Q: An arginine in a loop of the target, a toxin from Alphaproteobacteria, meets a cluster of polar side chains on this antibody Fv. What surrounds it in the starting design?

Target: MTIRLSGQAKSDLEEIRTYTVETWGRDQWLVYYRQLVTAFERITGDPDAGRDRSLFVPGMRSVNCQRHVIFYKRLDAADGAAVILRIVHQRRNMPALVYYEDLDGG

Starting Fv: VH: QVQLVQSGAEVKKPGASVKVSCKASGYNFLESSFEWVRQAPRQGLEWMGEIAPYRGLSRLNQKFKDRVTMTRDTSTSTVYMELSSLRSEDTAVYYCARSALITFDDYWGQGTLVTVSS VL: DIVMTQTPLSLSVTPGQPASISCRSSQSLVNSFGTTNLYWYLHKPGQPPQLLIYEGSNRASGVPDRFSGSGSGTDFTLKISRVEAEDVGVYYCMQDAQYPNTFGGGTKVEIK

A: All structures and binding effects here are computed, with no experimental measurements behind them. Numbering runs sequentially along each chain. HC and LC mark the antibody's heavy and light chains, and residues without either label belong to the target.

That arginine, Arg51, forms salt bridges with LC Glu55 and LC Asp96 and a hydrogen bond with LC Tyr39. Further along the target, hydrophobic Leu55 and Phe56 lie against the heavy chain. The starting design is our first reference, and any design that beats the reference replaces it.

Q: What happens with HC Glu31→Asp and HC Ala52→Tyr?

A: The pair comes out far behind in the prediction and is dropped. HC Glu31 originally rests against Pro95 and Leu97, and HC Ala52 against Leu55 and Phe56. The variant cannot be placed reliably, so its contacts are unknown. Tyrosine may crowd a space suited to alanine, but neither change is tested alone.

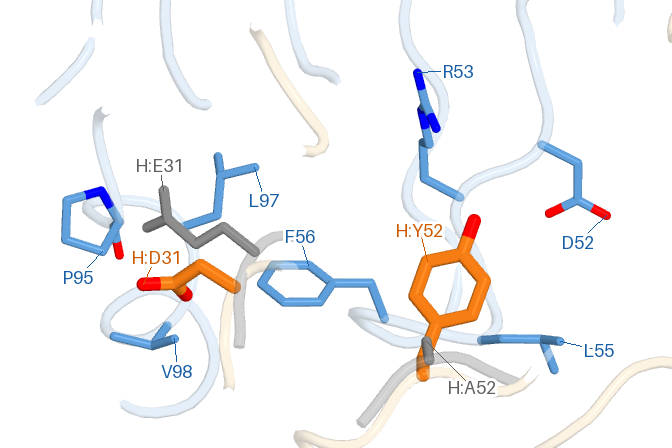
HC Glu31→Asp and HC Ala52→Tyr near Leu55, Phe56, Pro95 and Leu97, with old side chains gray, new ones orange and target residues blue. The close-ups each come from a single predicted structure, whose polar contacts are dashed; only those that persist from model to model count as bonds in the text.

Q: What about LC Phe33→Leu, in CDR-L1?

A: The modelled interaction gets stronger, making this the reference. Leucine keeps the ring's contacts with Arg42, Ile43, Ala49 and Val63, and its backbone adds a hydrogen bond to Arg42. The smaller side chain may settle more comfortably. Elsewhere, HC Phe104 and LC Glu55 reach Asn64, while HC Leu101 leaves Leu97 and LC Asn31 loses its bond to the Ala49 backbone.

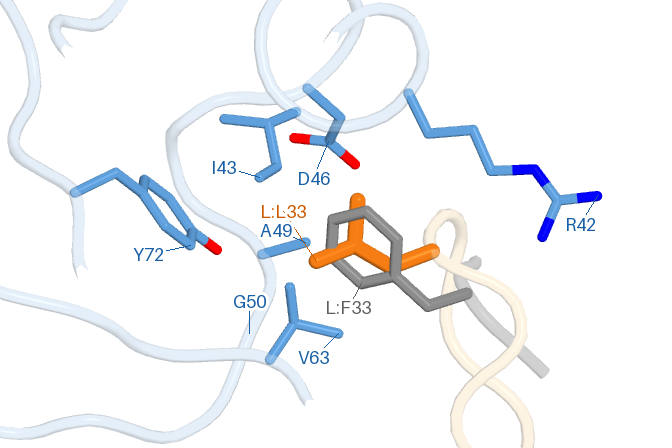
LC Phe33→Leu among target Arg42, Ile43, Ala49 and Val63.

Q: And HC Ile102→Thr with LC Asn31→Asp?

A: This design comes out ahead in the prediction, and both changes carry forward. In CDR-H3, threonine retains isoleucine's contact with Gln90 but loses Val88, and HC Phe104 leaves Asn64. LC position 31 only grazes Gly50, before and after. These contacts do not explain the gain.

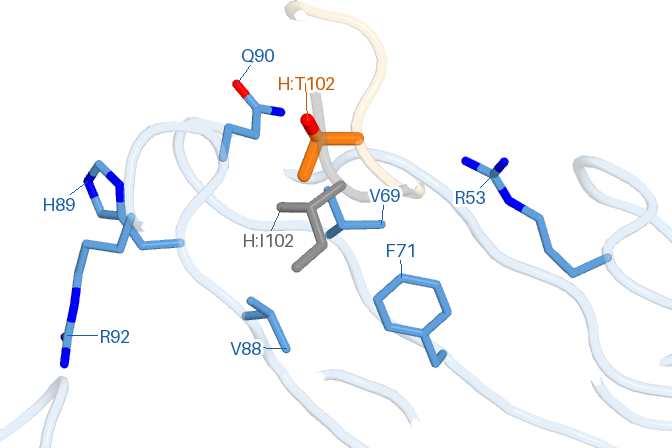
HC Ile102→Thr beside target Phe71, Val88 and Gln90.

Q: How do LC Leu33→Gln and LC Tyr39→Glu fare?

A: The modelled interaction gets much weaker, so the reference stays. Glutamine still touches Arg42 and Val63 but gives up Ala49 and the backbone bond to Arg42. Glutamate loses tyrosine's hydrogen bond to Arg51 and finds no lasting partner. Despite its suitable charge, it may be too short, while glutamine may be too polar for its patch.

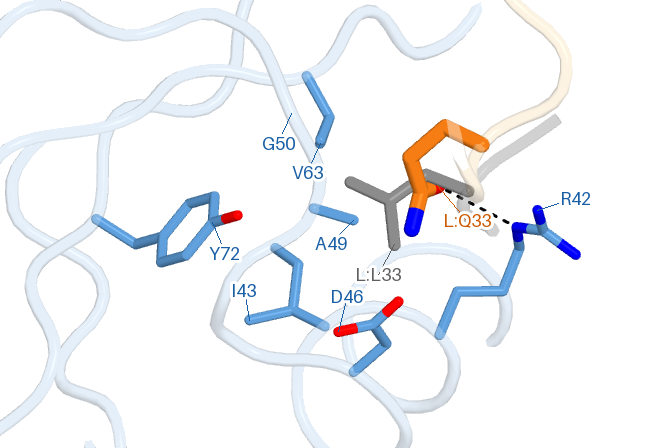
LC Leu33→Gln with target Arg42, Ala49 and Val63.

Q: What follows from HC Ser58→Asn and HC Arg59→Ser, in CDR-H2?

A: They come out far behind in the prediction and are discarded. HC position 58 merely brushes Leu55 either way. HC Arg59, however, makes a salt bridge with Asp52, hydrogen-bonds to Ser54 and lies against Leu55, whereas serine hardly reaches even Leu55. Losing that long, charged side chain is the likelier cause.

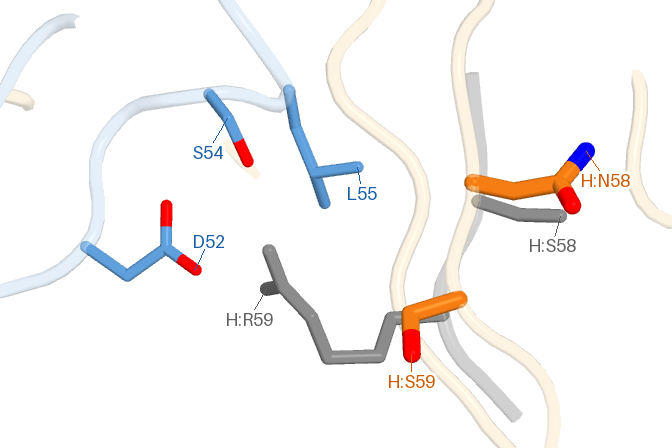
HC Ser58→Asn and HC Arg59→Ser near target Asp52, Ser54 and Leu55.

Q: What about a round with HC Ser33→Trp and LC Ser32→Lys?

A: The modelled interaction becomes much weaker, and neither is kept. Tryptophan adds Leu55 to serine's contact with Phe56, and lysine replaces a hydrogen bond and packing at Asp46 with a salt bridge. Those contacts look reasonable and leave the loss unexplained, though larger side chains may strain the fit.

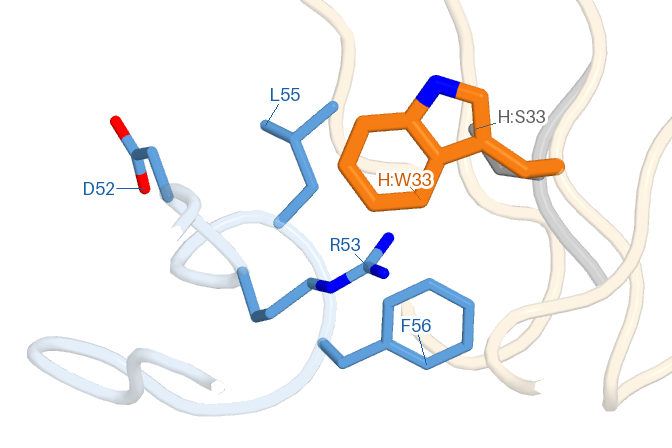
HC Ser33→Trp beside target Leu55 and Phe56.

Q: And HC Leu57→Glu with HC Leu101→Arg?

A: That combination comes out behind in the prediction, leaving the reference in place. Glutamate still lies against Leu55. Arginine keeps the backbone bond to Arg53 but loses leucine's packing with Arg53, Phe56, Phe71 and Leu97, and sits against the like-charged Arg51. HC Tyr54 also leaves Phe56, and HC Thr102 leaves Gln90. Lost hydrophobic contact and charge repulsion plausibly contribute.

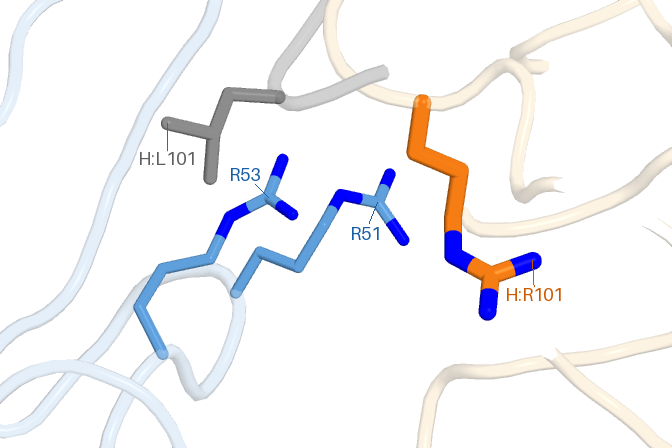
HC Leu101→Arg near target Arg51 and Arg53, with the old binder overlaid on the new pose.

Q: What does HC Phe104→Tyr do alone?

A: It comes out about level in the prediction and is not adopted. Neither ring holds a steady contact with the target, so the added hydroxyl seems to have little to offer.

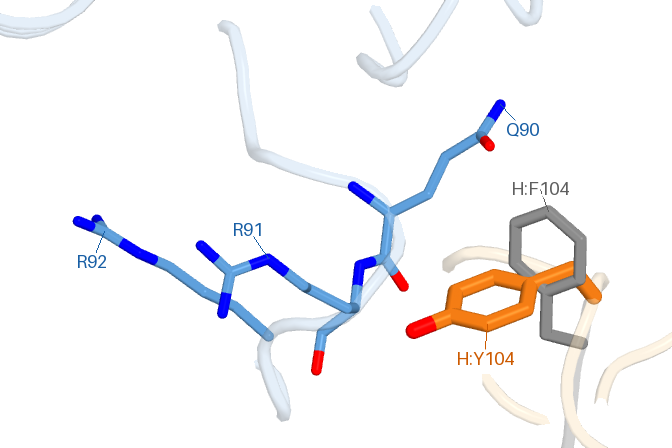
HC Phe104→Tyr with target Gln90, Arg91 and Arg92.

Q: How about HC Phe104→Leu together with LC Asn37→Gln?

A: In the prediction they come out far behind, and the reference holds. Leucine gains contact with Gln90, while glutamine, like asparagine, only skims Arg51. Elsewhere, the salt bridge from LC Glu55 to Arg51 disappears. That indirect loss may account for the result, though either change could be responsible.

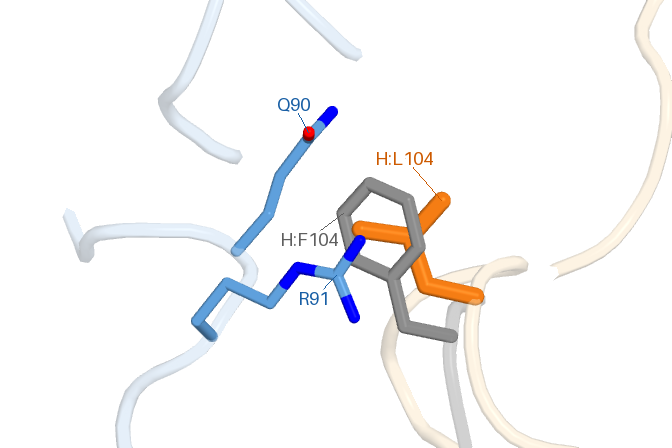
HC Phe104→Leu near target Gln90 and Arg91.

Q: What comes of HC Leu101→Tyr and LC Glu55→Tyr?

A: The modelled interaction gets far weaker, so both are dropped. HC Tyr101 keeps the backbone bond to Arg53 but trades leucine's packing for Met94. LC Tyr55 bonds to and touches Asn64, but cannot supply glutamate's salt bridge to Arg51. HC Glu31 gains Val98, while HC Tyr54 loses Phe56 and LC Leu33 its bond to Arg42. Both hydrophobic fit and charge pairing appear to suffer.

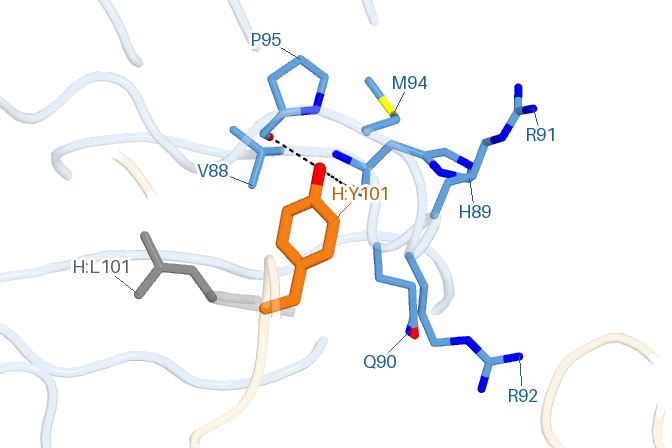
HC Leu101→Tyr near target Val88, Gln90 and Met94.

Q: And LC Ser61→Glu, in CDR-L2?

A: The modelled interaction is essentially unchanged, and serine stays. Glutamate forms a salt bridge with Arg91 where serine has no regular partner. Perhaps the attraction only repays the cost of drawing the charges out of water.

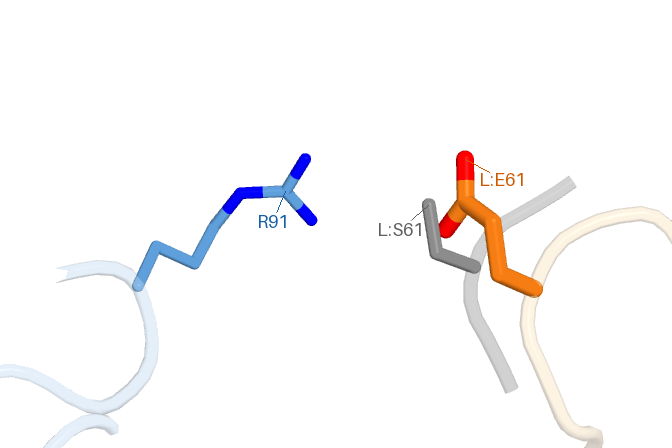
LC Ser61→Glu beside target Arg91.

Q: How does the round with HC Glu50→Asn and HC Tyr54→Phe go?

A: It comes out behind in the prediction and is set aside. Asparagine loses most of glutamate's contact with Leu55, and phenylalanine keeps Phe56 but not Leu97. HC Arg55 leaves Pro58, although LC Leu33 picks up Ile43, a contact that comes and goes. Looser packing around CDR-H2 may be the cost.

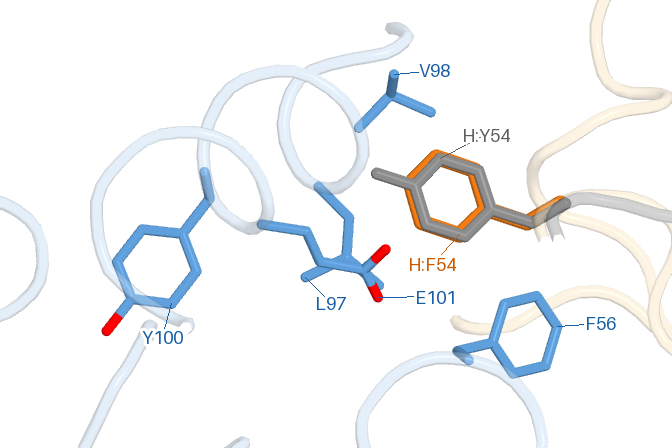
HC Tyr54→Phe with target Phe56, Leu97 and Val98.

Q: What about HC Tyr54→Leu with the reversal LC Asp31→Asn?

A: The prediction puts them about level with the reference, which stays. Leucine also keeps Phe56 and loses Leu97, LC position 31 still grazes Gly50, and LC Leu33 gains Ile43. This hints that HC Glu50→Asn drives the previous loss, and that LC Asp31 matters little, but paired changes prove neither point.

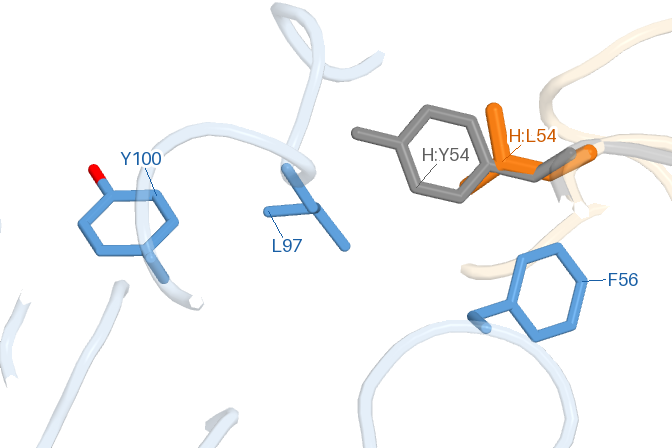
HC Tyr54→Leu near target Phe56, Leu97 and Tyr100.

Q: What is the effect of LC Gly34→Gln?

A: The modelled interaction hardly moves, so glycine remains. Glutamine rests against Arg42, which glycine scarcely reaches. LC Leu33 gains Ile43 but loses its backbone bond to Arg42, and HC Arg55 leaves Pro58. Gains and losses may cancel.

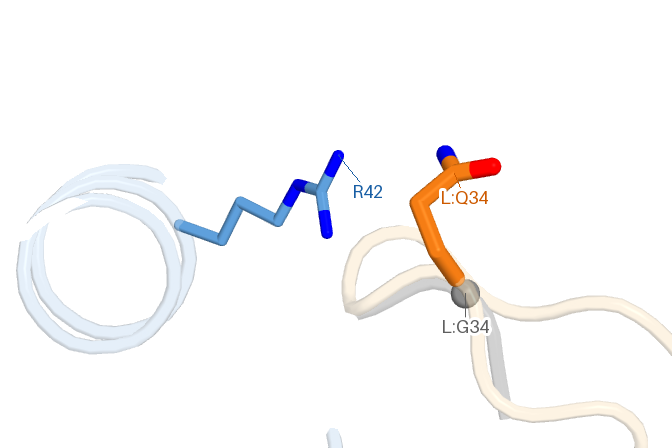
LC Gly34→Gln beside target Arg42.

Q: And HC Asp106→Thr with LC Asn37→Tyr?

A: The modelled interaction gets stronger, and both enter the reference. Where asparagine only skims Arg51, tyrosine lies against it and hydrogen-bonds to its backbone. LC Asp31 gains a bond to the Gly50 backbone, and LC Leu33 touches Ile43. HC position 106 has no stable target contact either way, so tyrosine is the likelier contributor, although removing a negative charge could act indirectly.

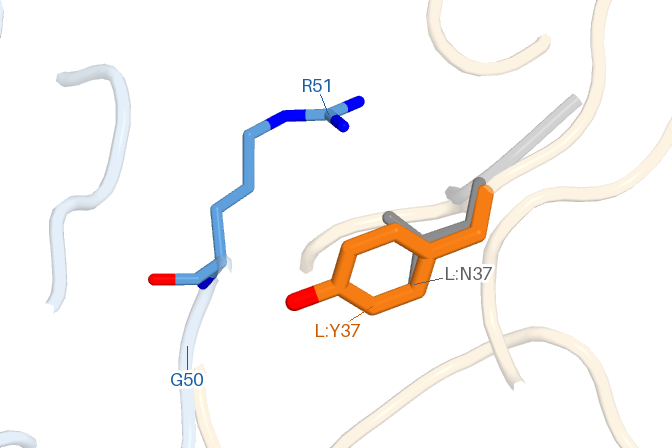
LC Asn37→Tyr with target Gly50 and Arg51.

Q: Which design is best overall?

A: This latest reference, which comes out far ahead of the start in the prediction, with a confidently modelled interface. It carries HC Ile102→Thr, HC Asp106→Thr, LC Asn31→Asp, LC Phe33→Leu and LC Asn37→Tyr.

Final Fv: VH: QVQLVQSGAEVKKPGASVKVSCKASGYNFLESSFEWVRQAPRQGLEWMGEIAPYRGLSRLNQKFKDRVTMTRDTSTSTVYMELSSLRSEDTAVYYCARSALTTFDTYWGQGTLVTVSS VL: DIVMTQTPLSLSVTPGQPASISCRSSQSLVDSLGTTYLYWYLHKPGQPPQLLIYEGSNRASGVPDRFSGSGSGTDFTLKISRVEAEDVGVYYCMQDAQYPNTFGGGTKVEIK

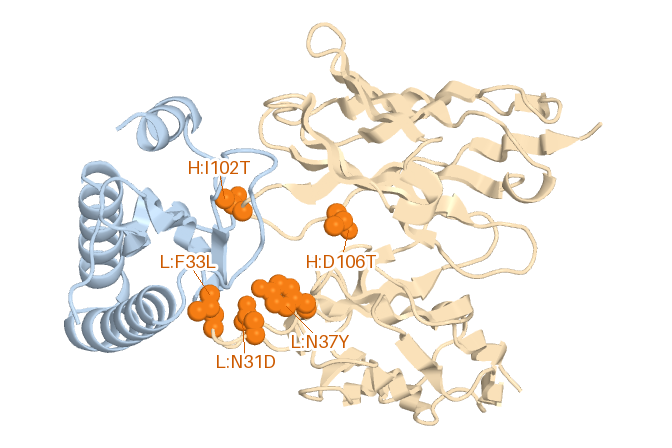
The whole final complex, with the target pale blue, the binder pale orange and side chains that differ from the start as orange spheres.

Q: What does this target want from a binder?

A: The predictions favor surrounding Arg51 with acidic side chains at LC 55 and LC 96 and tyrosines at LC 37 and LC 39, while HC Arg59 answers the negative charge of Asp52. They also favor medium-sized hydrophobic residues: leucine at LC 33 against Ile43, Ala49 and Val63, and at HC 101 against Phe56 and Phe71. Around Leu55 and Phe56, the preferred designs keep small HC Ser33 and HC Ala52 alongside HC Glu50 and HC Leu57.

Though mostly drawn from paired changes, the predictions argue against enlarging those small residues, making the hydrophobic contacts polar, bringing positive charge near Arg51 or breaking its salt bridges. An added contact elsewhere, even a salt bridge to Arg91, need not improve predicted binding.